Mutating a nanobody against a Telluria group response regulator

The target was a response regulator from the Telluria group, possibly a single domain of it: METKSPWIAVVDDDAAICRALVRLLRSAGLSARAFPGGAAFLQAISEQHPCCVILDVHMPELTGLDVQARLATLAPEMGVILISGHPKPQEQFRALHQLPLAYLQKPVNDQLLLDAIAQVYPQGLLS

The starting binder was a nanobody: DVQLQASGGGSVQAGGSLRLSCVASQNFSENFQMGWYRQVPGSQRERVALILSQYSDYAGSVEGRFTISRDNAKNSIYLQMNNLKPEDSAVYYCRAGLGRDYWGQGTQVTVSS

Modelled complex:
């Protein structure tokens, strides 16, 4: 078994968004797994880290900003791409320990998402 | 293709100031990270300052002395460097977060003691 295959996490409580984004990523040749919320995602990464997470800001229990703050200590090397229904981040953005790679407005533009992922994907897969 | 032009480097005595500029050939979304990195020969490039929308983050060694800013009308980011120290000597590069390695041409900063 390979010790490390890069993969992308999609974290959103909207199952339709998770399905659409995983389909997009897989059609681009990327390995992707979806999670219905921040708690499920944080539990899963204790075993294996994705290289990047696409993270919905507005989720029940743990917001995307809450998750990113925890990732700053748990996995600071992981790229974070925030997605949101709001066009611009708000005051809570200042609570982050490091800036995300991008903040993208829903509905998520396919090429902008793939461009943001290419910043961290080690294989140069997006061409 | 996107082209980046970095400028503003030069030689200055310790305690001096310089302002670096990076101009892009086309608009970047302010929702993508941009920033400045620096490199001394034989080392990896290191983060100096990042900006995303109106928020910025700095390496600890430059915090309080350097300020990153963005002018969307001019497709530019800037790095104001105050109270320069000899250890700030490096080639400075700008980066645009469009998912490719859009490193600008570097600009040399040399700080003499």
């Amino acid at each position: 078994m390979e010790t490390k295959s890069p993969w992308i996490a999609v974290v959103d409580d909207d199952a339709a968004i998770c399905r659409a984004l995983v389909r997009l990523l897989r059609s681009a040749g990327l390995s992707a797994r979806a999670f219905p919320g921040g708690a499920a995602f944080l539990q899963a990464i204790s075993e294996q880290h994705p290289c990047c997470v696409i993270l919905d800001v507005h989720m029940p229990e743990l917001t995307g900003l809450d998750v990113q703050a925890r990732l700053a200590t748990l996995a600071p090397e992981m790229g974070v791409i925030l997605i949101s229904g709001h066009p611009k981040p708000q005051e809570q953005f200042r609570a982050l320990h490091q800036l995300p790679l991008a903040y993208l407005q829903k509905p998520v533009n396919d090429q902008l998402l793939l461009d943001a992922i290419a910043q961290v994907y080690p294989q140069g897969l997006l061409s | 293709d996107v082209q980046l032009q970095a400028s503003g480097g030069g030689s200055v005595q310790a305690g001096g100031s310089l302002r670096l500029s990076c101009v892009a050939s086309q608009n970047f979304s302010e929702n993508f990270q941009m920033g400045w990195y620096r490199q001394v020969p034989g080392s990896q490039r290191e983060r100096v300052a990042l900006i995303l929308s109106q928020y910025s983050d700095y390496a600890g060694s430059v915090e309080g002395r350097f300020t990153i800013s963005r002018d969307n009308a001019k497709n530019s980011i800037y790095l104001q460097m105050n109270n320069l120290k000899p250890e700030d000597s490096a080639v400075y590069y700008c980066r645009a977060g469009l998912g490719r390695d859009y490193w600008g041409q570097g600009t040399q900063v040399t700080v003499s003691s």

Residues are numbered sequentially along each chain, not by an antibody scheme. Nothing was measured; all structures and effects on binding were computed.

The site centered on a target strand and the loop leading into it. In CDR1, binder N31 and Q33 paired backbone to backbone with target Y103 and L101. CDR2 covered target P89, F93 and L99 on one side, while the CDR3 backbone hydrogen-bonded to target D115 and Q119 on the other. Each variant was built on the best design so far, called the template.

The first variant combined L52D and D57Q in CDR2. Binder L52 had rested on target F93, L99 and P100, and D57 on L99. For this pair, the model expected binding to fall sharply. No reliable pose emerged, but burying a carboxylate in a hydrophobic patch was a likely cost.

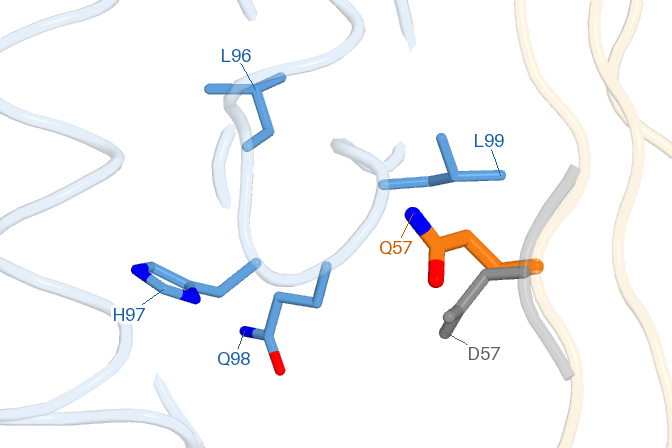
D57Q laid onto the template's pose near target H97, Q98 and L99, with the old side chain gray, the new one orange and the target blue. Here and below, any dashes link polar atoms that lie close in one sampled model; only those that persist from model to model count as bonds in the text.

Next came Y55V with R95H. Binder Y55 had lain against target P89, F93 and R94 and hydrogen-bonded to Q90, while binder R95 grazed target Q119. The predicted consequence was worse binding. The complex was too uncertain to show which mutation was responsible.

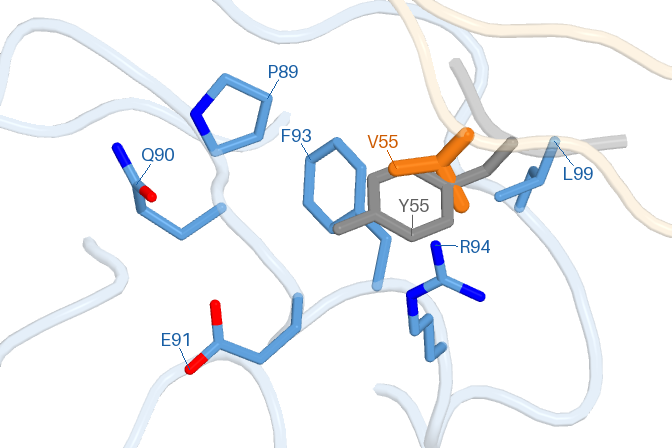
Y55V beside target P89, F93 and R94.

N31H and G97F changed two binder residues whose backbones bonded to target Y103 and Q119, respectively. The modeling suggested that they loosened binding greatly. There was no trustworthy pose, though a phenyl ring may not have fitted where glycine had been.

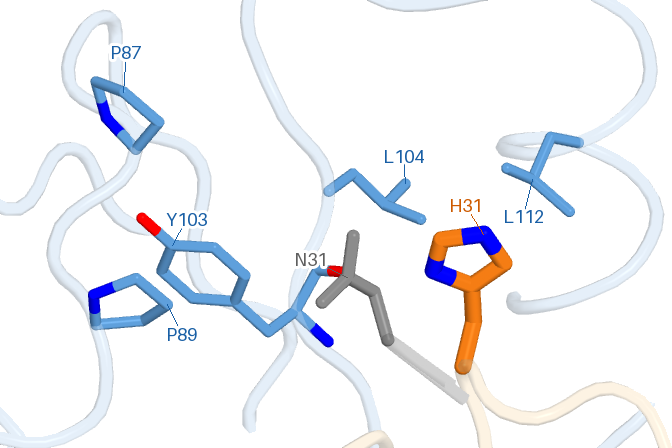
N31H near target Y103 and L104.

N31Y and G99S altered the binder's backbone partners of target Y103 and D115. On this prediction, they would make binding weaker. Binder Y31 kept the backbone bond but stopped packing against Y103, and S99 bonded to target Q119 and V120 instead of D115. The new bonds apparently did not repay what was lost.

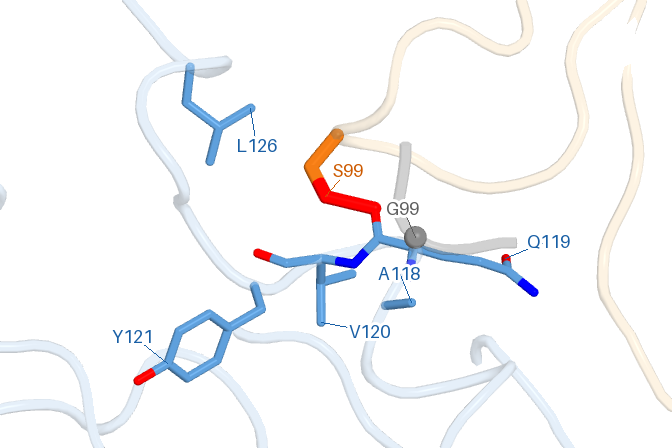
G99S near target Q119 and V120, with the template laid onto the new pose.

I51E and S53L followed, where binder I51 had brushed target L99 and S53 had touched target P89. This variant performed better than the template in the model. E51 remained peripheral, whereas L53 reached target Y103 as well as P89. Binder N31 gained a hydrogen bond to Y103, and Y55 lost its bond to target Q90. Leucine bridging two rings plausibly helped, although neither mutation was tried alone. Both were carried forward.

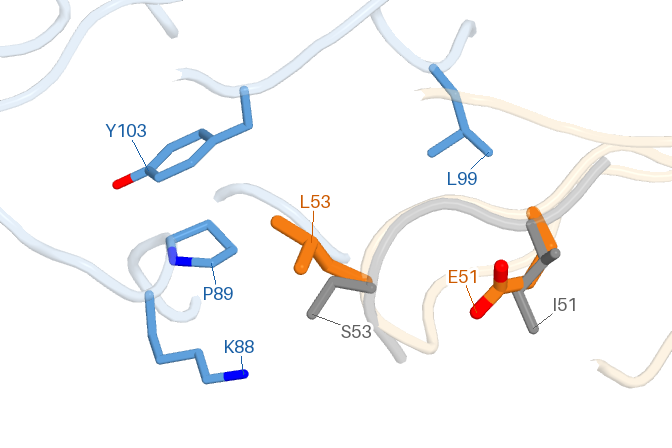
S53L and I51E with target P89, L99 and Y103.

Q54E and Y55F changed a binder residue with no lasting contact and the tyrosine lying on target P89, F93 and R94. Introduced into the template, they produced essentially no net change in predicted binding and were not kept. F55 made the same contacts, suggesting that the hydroxyl was dispensable.

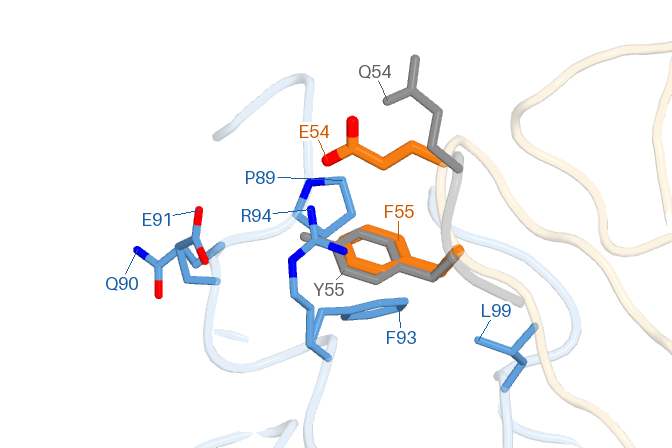
Y55F and Q54E near target P89, F93 and R94.

L53P replaced the leucine on target P89 and Y103, and D57E lengthened the side chain on target L99. The model expected binding to drop steeply. It found no dependable pose; proline may have distorted CDR2 while removing the leucine's packing.

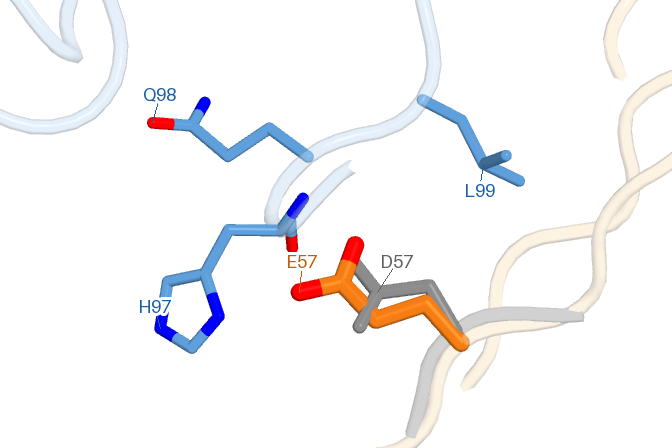
D57E laid onto the template's pose beside target H97, Q98 and L99.

F32I was paired with Y55D. Binder F32 had contacted target A102, L104, L112, D115 and A116, and Y55 still covered target P89, F93 and R94. Computed binding held about level, and the template stayed. I32 retained only A116, while D55 formed a salt bridge with R94 and bonded to the target backbone. The two changes may have offset each other, or each may have mattered little.

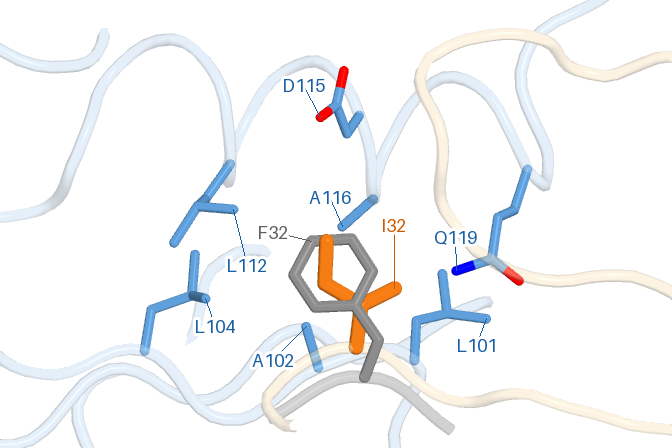
F32I among target A102, L112 and A116.

G99R was tried alone, at a glycine now only skimming target D115, A118 and Q119. The modeled complex suggested much looser binding. The nanobody took a different pose, in which R99 found no stable partner. A long, charged side chain probably did not suit this part of the loop.

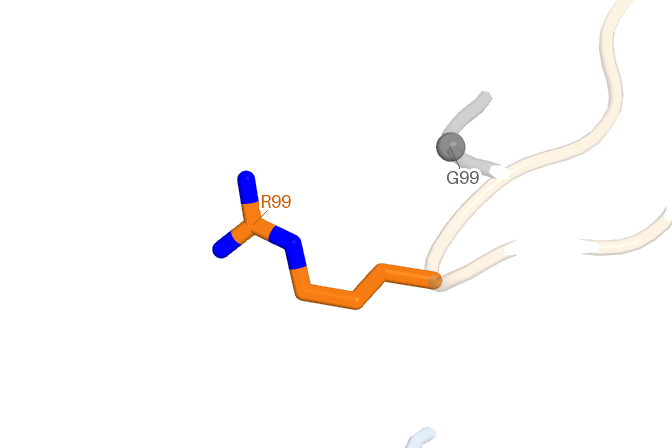
G99R, with the template laid onto the new pose and no target residue close enough to draw.

L98G and D101G removed two CDR3 side chains that had no persistent target contact. On this prediction, binding would be stronger. The glycines only brushed the target, G98 at L101 and V120, and G101 at Q119 and V120. Such light contacts hardly explained the gain, but a trimmer, more flexible loop may have settled more easily. This variant became the template.

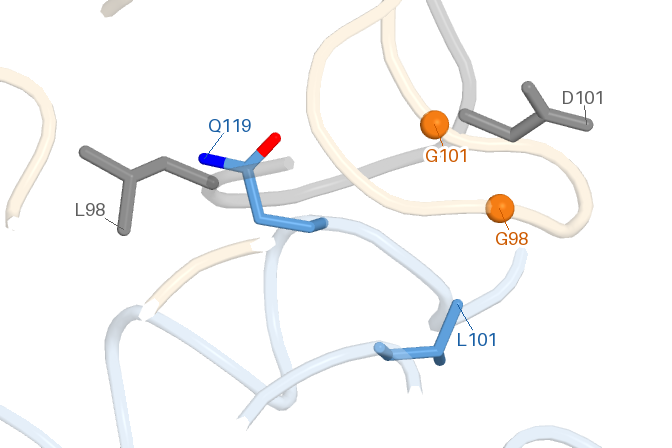
L98G and D101G near target L101 and Q119, with the previous template laid onto the new pose.

L52V shortened the binder leucine seated on target F93 and P100. The variant was predicted to perform worse than the template. V52 touched both residues and target L99 too, so lost partners were not the explanation. Valine, branching closer to the backbone, may have filled the space less snugly.

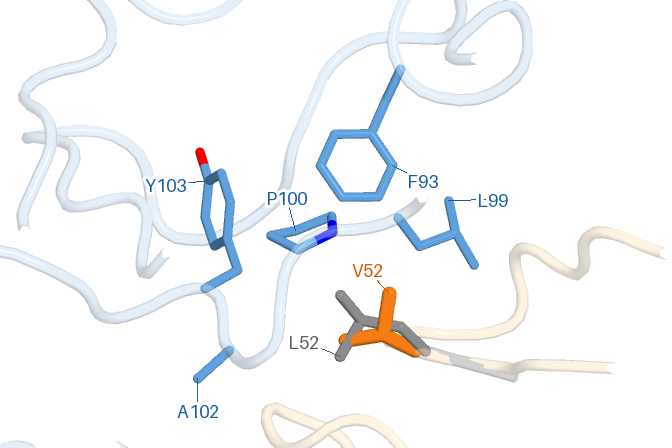
L52V against target F93, L99 and P100.

F32V replaced the ring lying on target A102, L112, D115 and A116. In the template, it produced a gain in modeled binding and was kept. V32 packed against target A116 and Q119, and contacts appeared elsewhere: binder S29 with target Q119, N31 with target L104, and L50 with target L99. The smaller side chain probably let CDR1 sit closer.

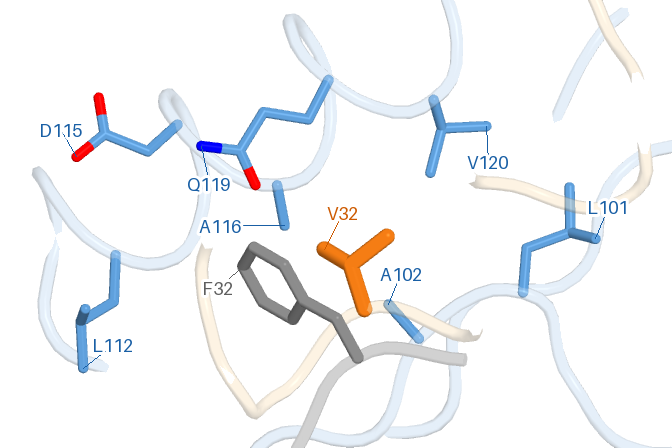
F32V beside target L112, A116 and Q119.

R100N came with G101Q. Binder R100 had hydrogen-bonded to the backbone of target E77 and lain along L101, V120 and Y121, while binder G101 grazed target L125. The model expected binding to fall. Both new residues reached only target Q123, the pose shifted, and the contacts just gained by binder S29, N31 and L50 disappeared. Asparagine was probably too short to replace the arginine.

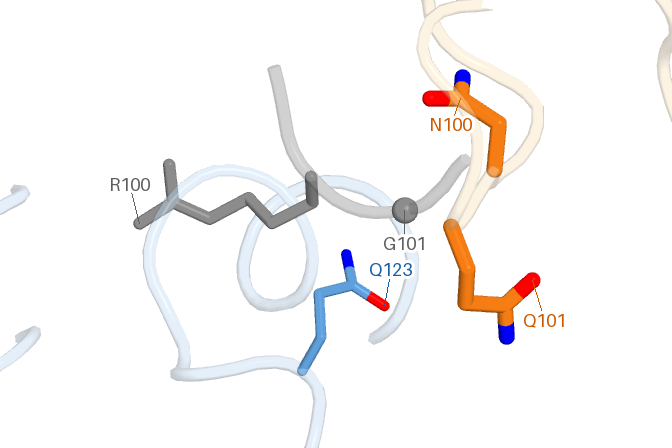
R100N and G101Q near target Q123, with the template laid onto the new pose.

Y55V was then tried by itself, with the tyrosine contacting target Q90, F93, R94 and L99. The predicted result was that binding roughly held, so the template was retained. Valine kept all those partners except R94, suggesting that the ring was unnecessary. That cast suspicion on R95H in the earlier pair, although the template had since changed.

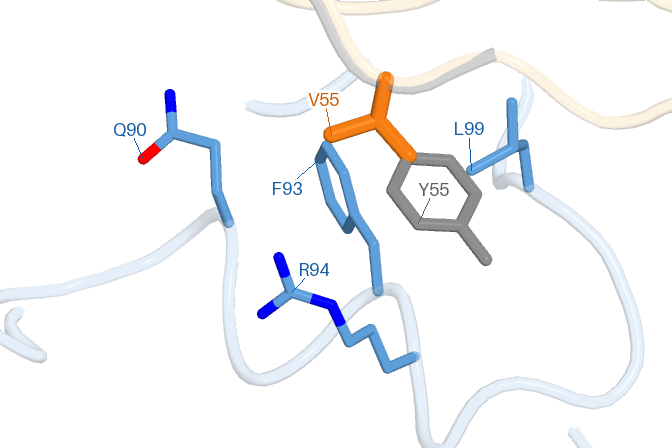
Y55V with target Q90, F93, R94 and L99.

L52W and Y55T changed that same tyrosine and the leucine on target F93 and P100. The modeling pointed to far looser binding and gave no convincing pose. Since binder position 55 had tolerated smaller residues, an oversized tryptophan was the likelier cause.

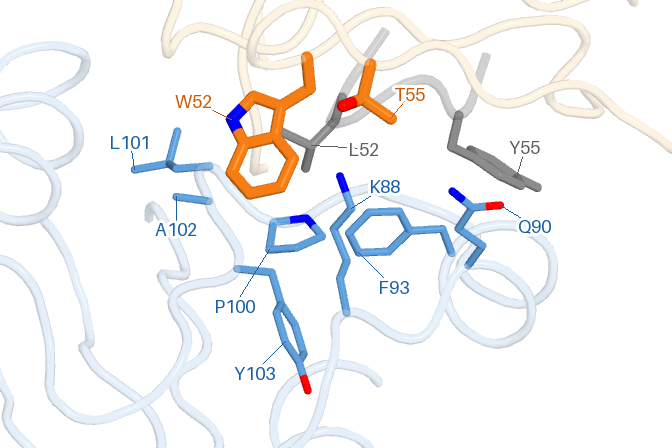
L52W and Y55T near target Q90, F93 and P100.

L52V returned, now in the template carrying V32, where L52 still lay on target F93 and P100. On this prediction, it would make binding much weaker. Valine exchanged P100 for target L99, and binder N31, L50 and R100 each lost packing. The leucine seemed to help seat the wider interface.

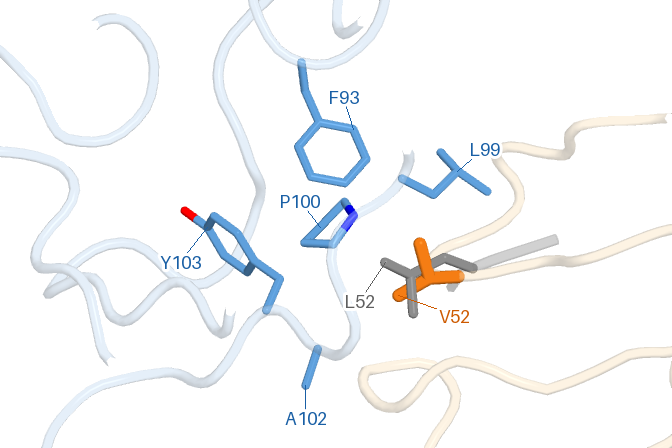
L52V beside target F93, L99 and P100.

G98L restored the original leucine at a glycine that lightly touched target L101. The variant fared worse than the template in the model. L98 packed against target D115, but the pose moved, and binder S29, N31 and V32 lost contacts. One added CDR3 contact apparently came at the expense of CDR1's fit.

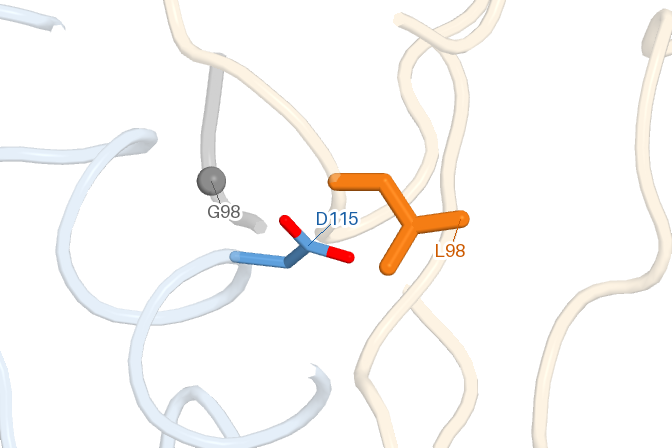
G98L near target D115, with the template laid onto the new pose.

G98P and G101N replaced glycines that just reached target L101 and L125, respectively. Together they produced a loss in predicted binding. P98 grazed target D115, N101 had no steady partner, and the pose again moved at a cost to binder S29 and N31. This fitted the idea that the loop benefited from glycine's small size or flexibility.

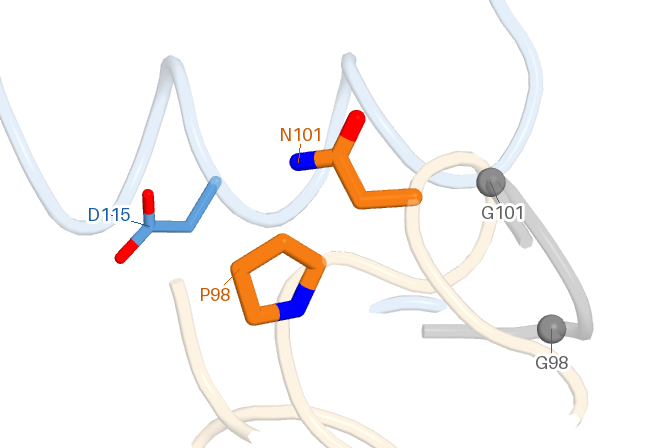
G98P and G101N with target D115, the template laid onto the new pose.

F28I and A96S changed two binder residues at the fringe of target Q119. For this pair, the model expected binding to rise. I28 remained marginal, while S96 hydrogen-bonded to the Q119 backbone, and binder R100 gave up its packing on target V120. The added hydroxyl was a plausible source of the gain, but the mutations were not separated. Both were kept.

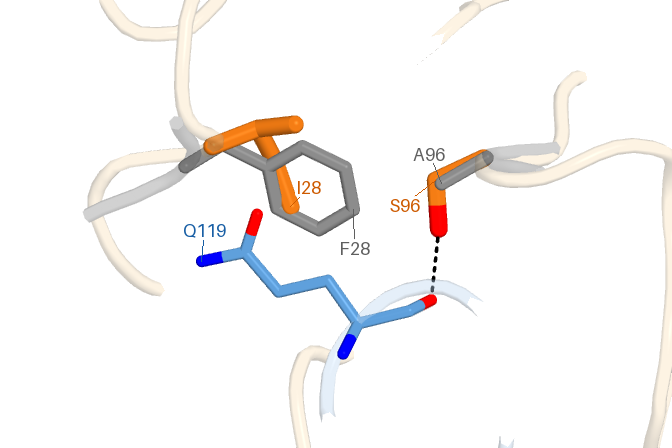
A96S and F28I around target Q119.

That variant was the best design overall, predicted to bind far better than the start and modeled with a confident interface. It carried F28I, F32V, I51E, S53L, A96S, L98G and D101G.

Its sequence was: DVQLQASGGGSVQAGGSLRLSCVASQNISENVQMGWYRQVPGSQRERVALELLQYSDYAGSVEGRFTISRDNAKNSIYLQMNNLKPEDSAVYYCRSGGGRGYWGQGTQVTVSS

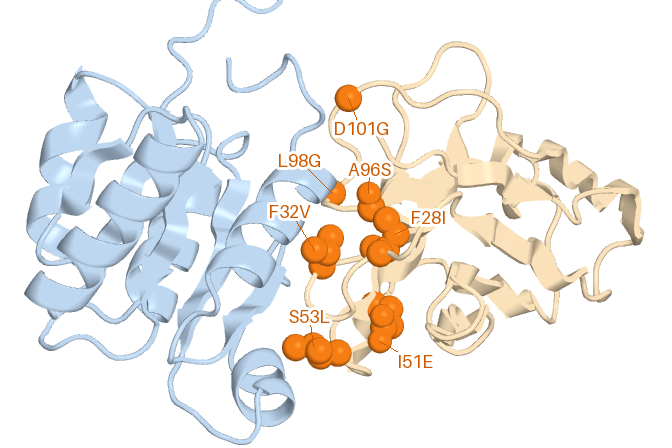
The final complex, with the target pale blue, the binder pale orange and side chains that differ from the start as orange spheres.

Against this target, the predictions favored a binder that paired its backbone at N31 and Q33 with target Y103 and L101, and placed a small hydrophobic residue, valine, at position 32 against target A116 and Q119. In CDR2 they favored leucines at 52 and 53 over the hydrophobic surface formed by target P89, F93, P100 and Y103, while binder position 55 accepted varied side chains. In CDR3 they favored serine at 96 bonding to the target Q119 backbone, glycines at 98 and 101, and a long arginine at 100 reaching target E77 and Y121, though among these only G98 was tested in isolation.

The predictions argued against valine at binder position 52, leucine at 98 and arginine at 99. With less certainty, because the mutations came in pairs, they also disfavored charge or great bulk at 52, proline at 53 or 98, a large ring at 97, and replacing N31 or R95.